Biochemist: The target is methylmalonyl-CoA epimerase from a Candidatus Aminicenantes bacterium: MKIKKIDHIGIAVENLEASLEYWADKLGLERGESEAIPERGVKVAYLYPEKGPALEFITPWGEESPVRKFLENRGEGVHHLCFKVENLKAVMAELKEKGLSFLQEEPVRGAAGAQVAFIHPRVFNGVLLEFKEKKPKKEVKDKRK

The starting minibinder is: MSNLEFAWDALLMYAAVMPKGVKEMTKEEIEKMLKRFKKVFGLTDEEFEELKRRNNKQFFGNR

Predicted complex (target, then binder):
């Protein structure tokens, strides 16, 4: 099993624009995309450090947002971490053999077609874990000969 | 926390990031997801019925 890197850190906040402005201004982070996703009841936005994982901010969107329940129960803070992996099915099989259970039986297709799977927060100190498969990139594999 | 409370907490966090939102899911898809949670969290039949009731109230309101 190989965890390649942290892909992003999800942070739940009450006031998205205020948080984005403050973090970007005080820490010098680059503003990325923003998107409302009504079917999930969230609005997301990204801040990028020079290198390393993106910060993915999530905020309630609509009256019945599950993020609102998170904020009520836990306050603002880290919501989830996403690890990037080479082969998600292989990682899932290995972690299942170690006694871990995923919230789905098979990888599911996320945004941009990336395969993802999740381990519930009880296992990892209250942090929801996401595993995202690295998209194959074009490679000139071994040209010997 | 009880297994039910752990399952509910996890479902709310998952719902915020899952690829297909609960409101977009069919009844069959929701049932499949909740049965997976029943298995993962070791819920009793009674706890499973309560999980279903909470999910419906949270995402479909006054039904």
């Amino acid at each position: 099993m190989k965890i390649k890197k942290i892909d992003h850190i999800g942070i739940a906040v009450e006031n998205l624009e205020a948080s984005l402005e403050y973090w970007a201004d005080k820490l010098g982070l680059e503003r990325g995309e923003s998107e409302a996703i009504p079917e999930r009841g969230v609005k997301v936005a990204y801040l990028y450090p020079e290198k390393g994982p993106a910060l993915e901010f999530i905020t309630p969107w609509g009256e019945e947002s599950p993020v609102r329940k998170f904020l009520e129960n836990r306050g603002e803070g880290v919501h989830h971490l996403c690890f990037k992996v080479e082969n998600l099915k292989a990682v899932m099989a290995e972690l299942k053999e170690k006694g871990l259970s995923f919230l789905q039986e098979e990888p599911v297709r996320g945004a941009a077609g990336a395969q993802v799977a999740f381990i519930h927060p009880r296992v990892f100190n209250g942090v929801l874990l996401e595993f995202k498969e690295k998209k194959p990139k074009k490679e000139v594999k071994d040209k010997r000969k | 926390m009880s297994n039910l409370e752990f399952a509910w907490d996890a479902l709310l966090m998952y719902a915020a990031v899952m690829p297909k939102g609960v409101k977009e899911m069919t009844k069959e898809e929701i049932e499949k997801m909740l049965k997976r949670f029943k298995k993962v969290f070791g819920l009793t039949d009674e706890e499973f019925e309560e999980l279903k009731r909470r999910n419906n109230k949270q995402f479909f309101g006054n039904r």

Structural biologist: Every structure and binding effect we discuss is computed, not measured.

Biochemist: Should I expect p.Asp9Phe + p.Ala15Leu + p.Gly21Trp to boost binding?

Structural biologist: No, expect a steep decline. The mutant cannot be placed reliably on the target. In the starting design, our baseline, Asp9 forms a salt bridge with target Arg74, Ala15 rests against target Pro66, and loop residue Gly21 grazes target Glu39 and Arg40. Phenylalanine cannot keep that charge pair, and the other swaps add bulk, so any of them could contribute.

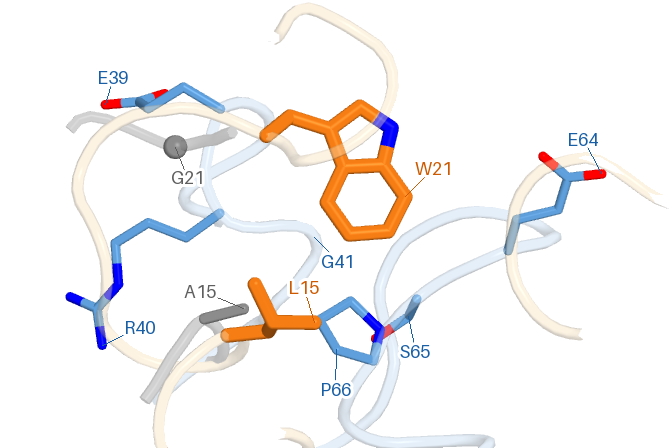
The p.Gly21Trp and p.Ala15Leu swaps with target Glu39, Arg40 and Pro66, old side chains in gray, new ones in orange and target residues in blue. In every panel, a dashed line is a polar contact in that particular model; only those that persist from model to model count as bonds in the text.

Biochemist: Assuming p.Ala16Leu + p.Gln58Leu + p.Phe59Arg were built, would it beat the baseline?

Structural biologist: Probably not; it would fall far short, and no credible complex emerges. The baseline's Ala16 hydrogen-bonds through its backbone to target Arg40, Gln58 bonds to the backbone of target Glu64, and Phe59 touches target Pro66. Leucine lacks glutamine's polar group, and arginine puts charge where a ring meets proline, but the effects are inseparable.

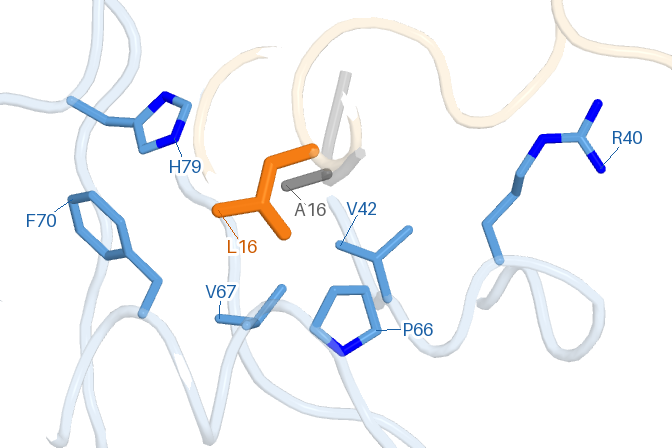
The p.Ala16Leu swap with target Arg40, Val42 and Pro66.

Biochemist: Suppose p.Leu12Phe + p.Val17Lys + p.Phe59Tyr were introduced. What would happen to binding?

Structural biologist: It would probably weaken greatly, and the binder's placement becomes uncertain. Leu12, in its first helix, normally meets target Pro66 and Lys69, while Val17 sits against target His80 and Phe118. Burying lysine's charge there could be costly, though the larger side chains at 12 and 59 may also matter.

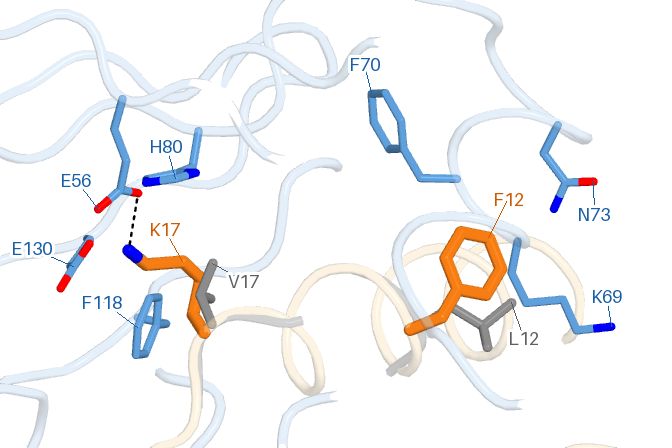
The p.Val17Lys and p.Leu12Phe swaps with target His80, Phe118 and Lys69.

Biochemist: Tell me plainly whether p.Ala10Ser + p.Met18Ile + p.Glu24Leu helps or harms binding.

Structural biologist: It is predicted to help, and becomes the baseline. Ser10 keeps alanine's contact with target Pro121. Ile18 brushes target Arg40, as methionine does, and now target Phe118 too. Leu24 stays against target Glu39, so removing the binder's negative charge may relieve repulsion. Elsewhere, binder Phe41 gains target Leu103, while binder Tyr14 loses its hydrogen bond to target Gln104. No single swap can take the credit.

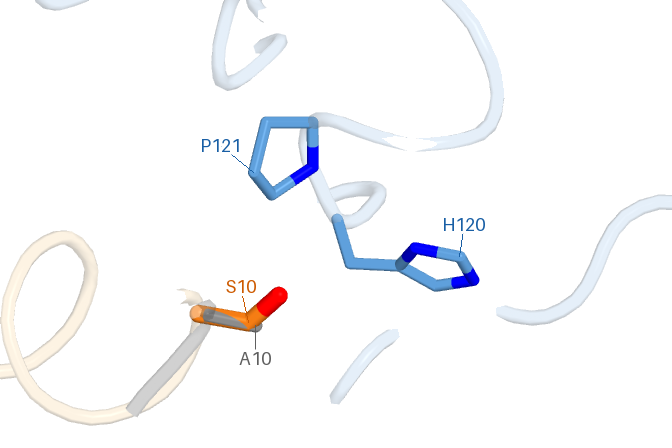
The p.Ala10Ser swap with target His120 and Pro121.

Biochemist: Rate p.Leu12Tyr + p.Leu24Phe + p.Phe37Val as a modification to binding.

Structural biologist: Very harmful, most likely. The prediction yields no dependable arrangement of the pair. Rings replace the leucines facing target Pro66, Lys69 and Glu39, while Phe37, in the binder's second helix, shrinks. Valine may be too short to preserve its nonpolar contact with target Leu103.

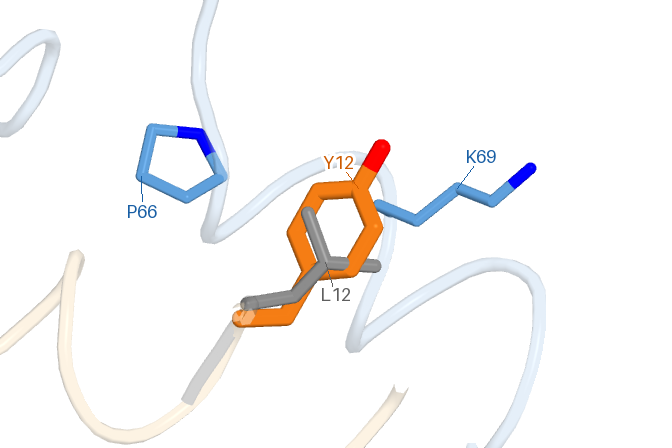
The p.Leu12Tyr swap with target Pro66 and Lys69.

Biochemist: Determine whether p.Leu12Phe + p.Phe37Pro retains, exceeds or falls short of the baseline's binding.

Structural biologist: It falls far short in the prediction, again without a trustworthy complex. Proline removes the ring that meets target Leu103 and, lacking a backbone amide hydrogen, could disrupt the binder's helix. An aromatic residue at binder position 12 also keeps appearing in poor mutants, though always alongside other suspects.

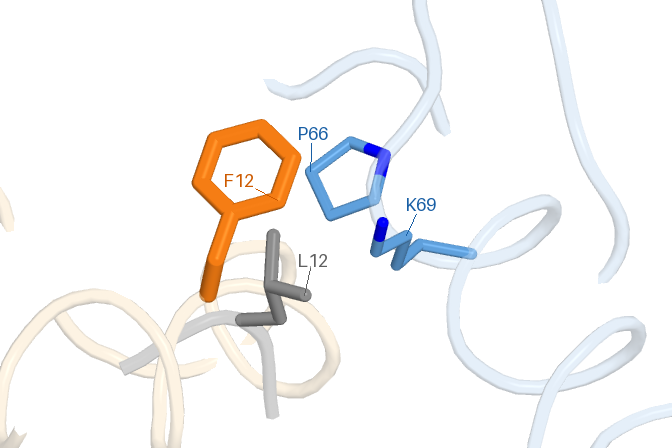
The p.Leu12Phe swap with target Pro66 and Lys69.

Biochemist: Should I expect p.Gly21Pro + p.Gln58Phe to boost binding?

Structural biologist: Yes, a boost is likely, and both swaps enter the baseline. Pro21 settles against target Glu39 and Arg40, which glycine only skims, and may stiffen the binder's loop. In the third helix, Phe58 trades glutamine's hydrogen bond for broad contact with target Glu64, Ser65, Pro66 and Lys69. An aromatic face plausibly suits proline's ring and lysine's hydrocarbon stem. Binder Ala16 also gains target Pro66, and the backbone of binder Ile18 bonds to target Arg40. The gain belongs to the pair.

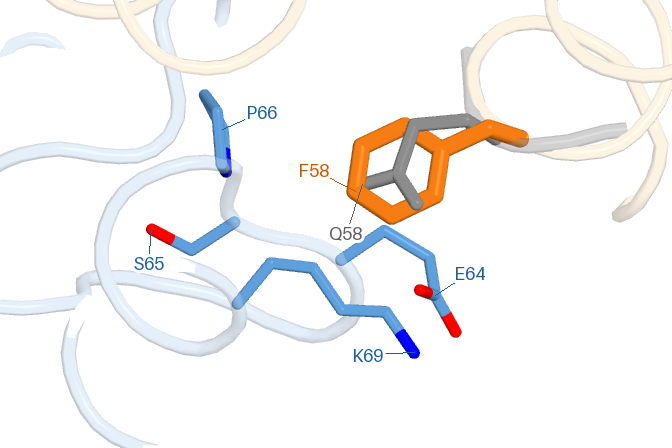
The p.Gln58Phe swap with target Glu64, Ser65, Pro66 and Lys69.

Biochemist: Assuming p.Ala15Leu + p.Phe58Trp were built, would it beat the baseline?

Structural biologist: Probably not; it would fall short. Leu15 makes only glancing contact with target Arg40 and Pro66, whereas alanine sits snugly on that proline. Trp58 keeps target Glu64 and Ser65, adding a hydrogen bond to the former's backbone, but loses Pro66 and Lys69. Although binder Phe59 picks up the proline, both larger side chains seem to fit this patch less well.

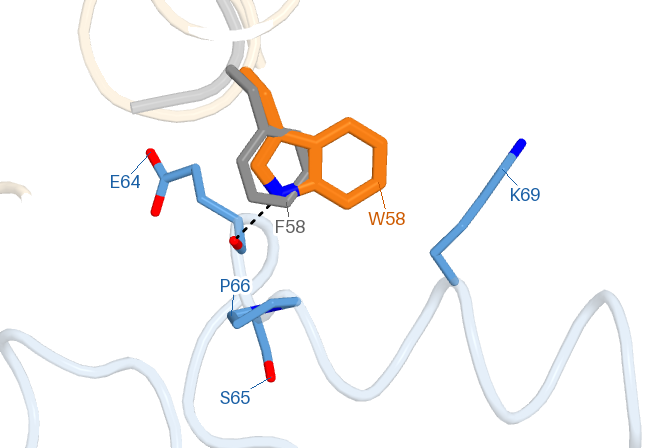
The p.Phe58Trp swap with target Glu64, Ser65, Pro66 and Lys69.

Biochemist: Suppose p.Leu24Gln + p.Arg36Glu + p.Phe58Asp were introduced. What would happen to binding?

Structural biologist: It would probably weaken sharply, with no convincing docking. The baseline's Arg36 lies along target Leu103, Gln104 and Glu105 and hydrogen-bonds to the backbone of target Phe102. Glutamate there and aspartate at 58 would bring negative charges near target Glu105 and Glu64. Repulsion is plausible, as is a cost from losing the nonpolar surfaces of binder Phe58 and Leu24.

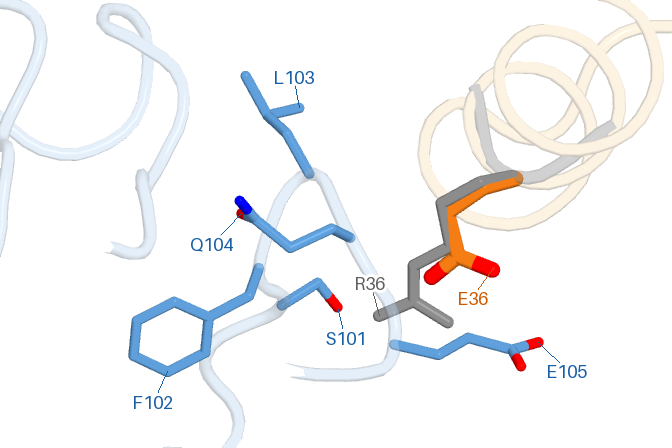
The p.Arg36Glu swap, with the mutant laid onto the earlier design's pose, beside target Phe102, Leu103, Gln104 and Glu105.

Biochemist: Tell me plainly whether p.Ile18Leu + p.Arg36Gln helps or harms binding.

Structural biologist: Neither, really, by the prediction, so the baseline stays. Leu18 keeps the hydrogen bond to target Arg40, which uses the binder's backbone. Gln36 loses target Glu105 but preserves the bond to target Phe102 and the contacts with Leu103 and Gln104. A hydrogen-bond donor may therefore be enough here, without a positive charge.

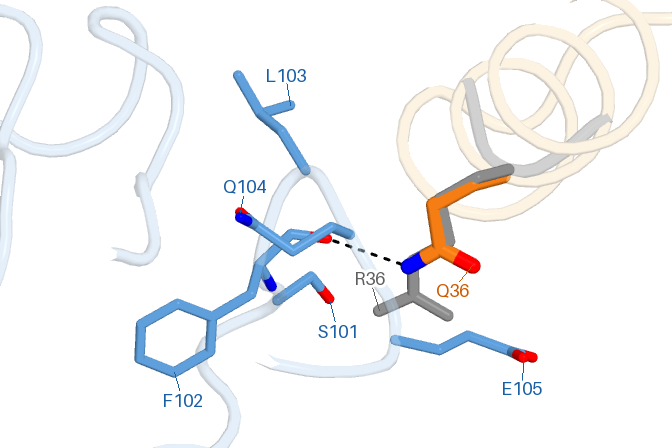
The p.Arg36Gln swap with target Phe102, Leu103, Gln104 and Glu105.

Biochemist: Rate p.Ala15Leu + p.Phe41His as a modification to binding.

Structural biologist: Severely harmful, most likely, and the binding geometry is unresolved. In the baseline's second helix, Phe41 spans target Leu103 and His120, and a smaller, more polar histidine may cover them poorly. The earlier mutant pairing Leu15 with Trp58 still docks, which casts suspicion on His41 without isolating it.

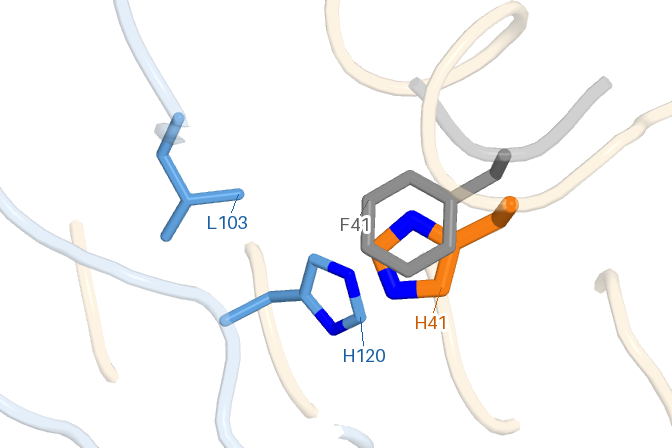
The p.Phe41His swap with target Leu103 and His120.

Biochemist: Determine whether p.Phe6Leu + p.Tyr14Phe + p.Phe41Trp retains, exceeds or falls short of the baseline's binding.

Structural biologist: It is predicted to fall far short. Leu6 still meets target Arg122. Phe14 keeps tyrosine's partners, target Leu103 and Phe118, and adds Gln104. Trp41 holds target His120 but exchanges Leu103 for Arg122. Losing that leucine may matter, but these modest contact changes do not explain so large a drop.

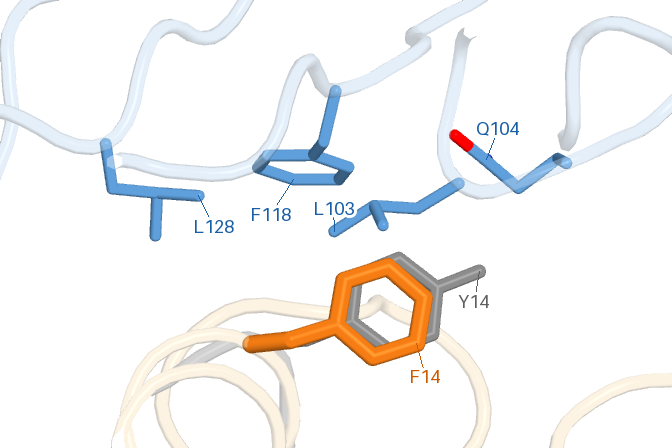
The p.Tyr14Phe swap with target Leu103, Gln104 and Phe118.

Biochemist: Should I expect p.Tyr14Leu + p.Val40Tyr to boost binding?

Structural biologist: No, expect a large decline. Leu14 still touches target Leu103 and Phe118. Tyr40 extends beyond valine's partner, target Ser101, to Val123 and His120, hydrogen-bonding to the histidine. Yet neighbouring binder Phe41 loses target Leu103. The added bulk may displace it, or binder position 14 may need tyrosine itself; extra contacts do not guarantee a better fit.

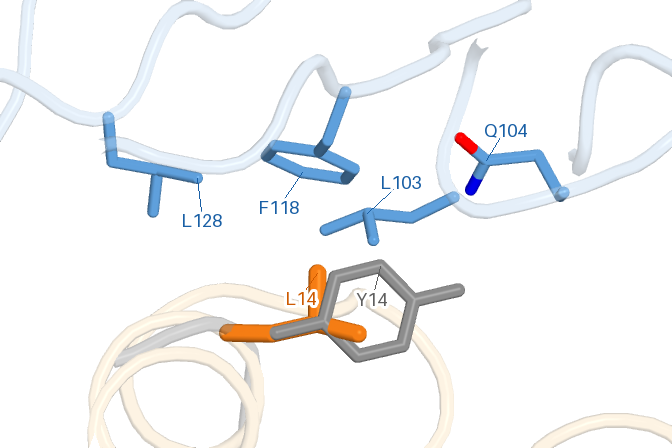
The p.Tyr14Leu swap with target Leu103, Gln104 and Phe118.

Biochemist: Assuming p.Met13Ile + p.Ile18Trp + p.Lys23Asn were built, would it beat the baseline?

Structural biologist: Probably not; it would trail badly, with no reliable fit. The baseline's Met13 reaches from the first helix in among target Phe70, His79, Pro121 and Leu128. Branched isoleucine may not follow that flexible chain's path, and Trp18 could disturb the loop at target Arg40. Binder Lys23 scarcely reaches target Glu39, making its swap a less obvious cause.

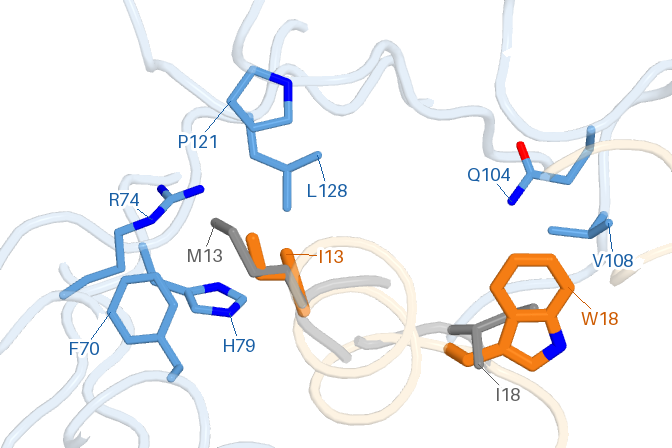
The p.Met13Ile and p.Ile18Trp swaps with target Phe70, His79, Val108 and Leu128.

Biochemist: Suppose p.Met13Tyr + p.Ala15Thr + p.Phe41Gln were introduced. What would happen to binding?

Structural biologist: It would probably weaken drastically, and the model cannot settle on a complex. Tyrosine may be too bulky for methionine's niche, threonine adds a polar branch beside target Pro66, and glutamine removes the ring covering target Leu103 and His120. Each could spoil a largely nonpolar contact.

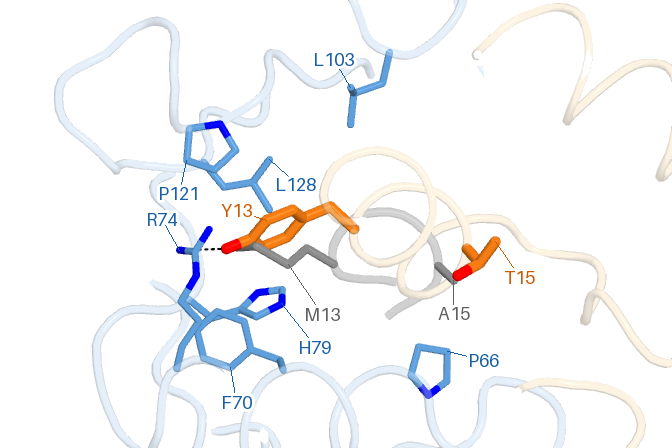
The p.Met13Tyr and p.Ala15Thr swaps with target Pro66, Phe70, His79 and Leu128.

Biochemist: Tell me plainly whether p.Val40Gln + p.Phe58Leu helps or harms binding.

Structural biologist: It is predicted to harm it greatly. Gln40 keeps target Ser101, adds His120 and bonds to the backbone of Phe102, but binder Phe41 again loses target Leu103, as it does beside Tyr40. Leu58 retains target Glu64 and Pro66 while giving up Ser65 and Lys69, and binder Ala16 leaves that proline. The new contacts apparently fail to compensate.

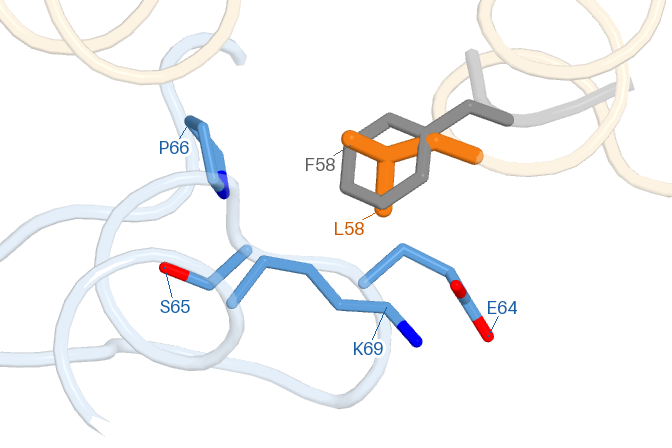
The p.Phe58Leu swap with target Glu64, Ser65, Pro66 and Lys69.

Biochemist: Rate p.Met13Ala + p.Leu24Phe as a modification to binding.

Structural biologist: Harmful, most likely. Ala13 loses target Phe70 and Pro121 and hardly reaches His79 and Leu128, while Phe24 keeps leucine's contact with target Glu39. The space vacated by methionine is the likelier cause, though the swaps come together.

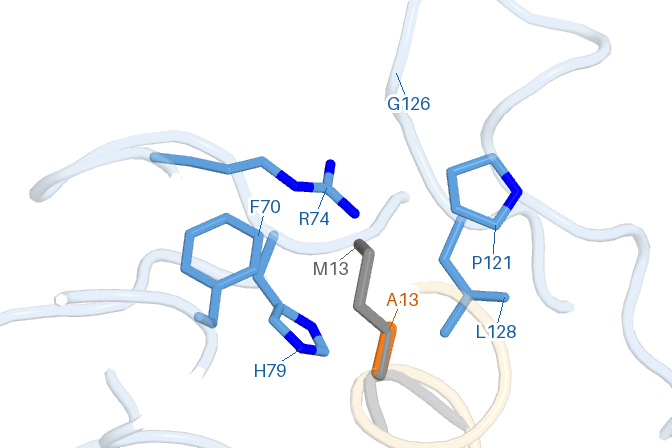
The p.Met13Ala swap with target Phe70, His79, Pro121 and Leu128.

Biochemist: Determine whether p.Met13Gln + p.Phe58Tyr retains, exceeds or falls short of the baseline's binding.

Structural biologist: It is expected to fall short. Gln13 keeps target Phe70, His79 and Leu128 and bonds to the histidine's backbone, but loses Pro121. Tyr58 bonds to the backbone of target Ser65 and keeps Lys69, but leaves Glu64 and Pro66. Both swaps exchange nonpolar contact for a hydrogen bond, which may not repay the cost of shedding water from a polar group.

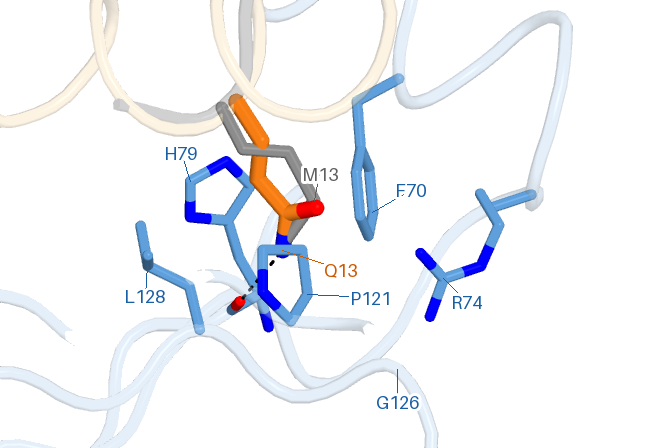
The p.Met13Gln swap with target Phe70, His79, Pro121 and Leu128.

Biochemist: Which design comes out best overall?

Structural biologist: The one carrying p.Ala10Ser + p.Met18Ile + p.Gly21Pro + p.Glu24Leu + p.Gln58Phe. It is predicted to bind far better than the start, with a confidently modelled interface. Its sequence is: MSNLEFAWDSLLMYAAVIPKPVKLMTKEEIEKMLKRFKKVFGLTDEEFEELKRRNNKFFFGNR

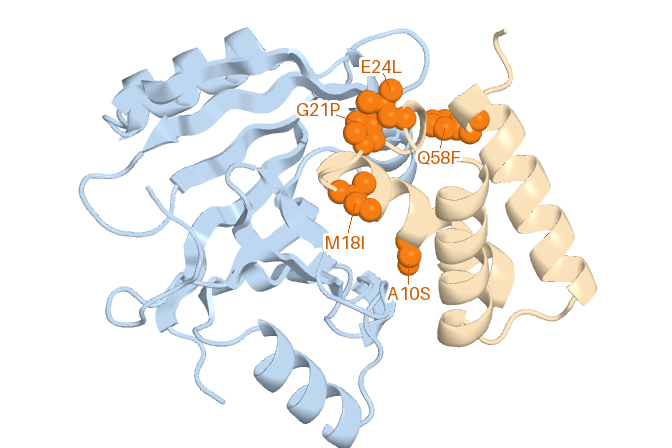
The whole final complex, with the target in pale blue, the binder in pale orange and side chains that differ from the start as orange spheres.

Biochemist: What does this target want from a binder?

Structural biologist: The predictions favor closely fitted, mostly nonpolar side chains, though the combined swaps make each preference an inference. In the binder's first helix, that means flexible Met13 among target Phe70, His79, Pro121 and Leu128, Tyr14 and Val17 against target Phe118, and Leu12 with small Ala15 and Ala16 around target Pro66. Binder Asp9 supplies the salt bridge to target Arg74.

In the binder's loop, they favor isoleucine or leucine at 18, with its backbone bonded to target Arg40, and Pro21 and uncharged Leu24 beside target Glu39. Binder Pro19, never varied, covers the target from Val108 to Gly110, plus Val116. The second helix does best with a hydrogen-bond donor at 36, compact Val40, and Phe37 and Phe41 against target Leu103. In the third, Phe58 covers target Glu64, Ser65, Pro66 and Lys69.

The predictions argue against extra bulk at binder positions 12, 15, 16 and 40, charge at 17, acidic residues near the target's glutamates, proline within the second helix, and giving up well-fitted nonpolar contact to gain a hydrogen bond.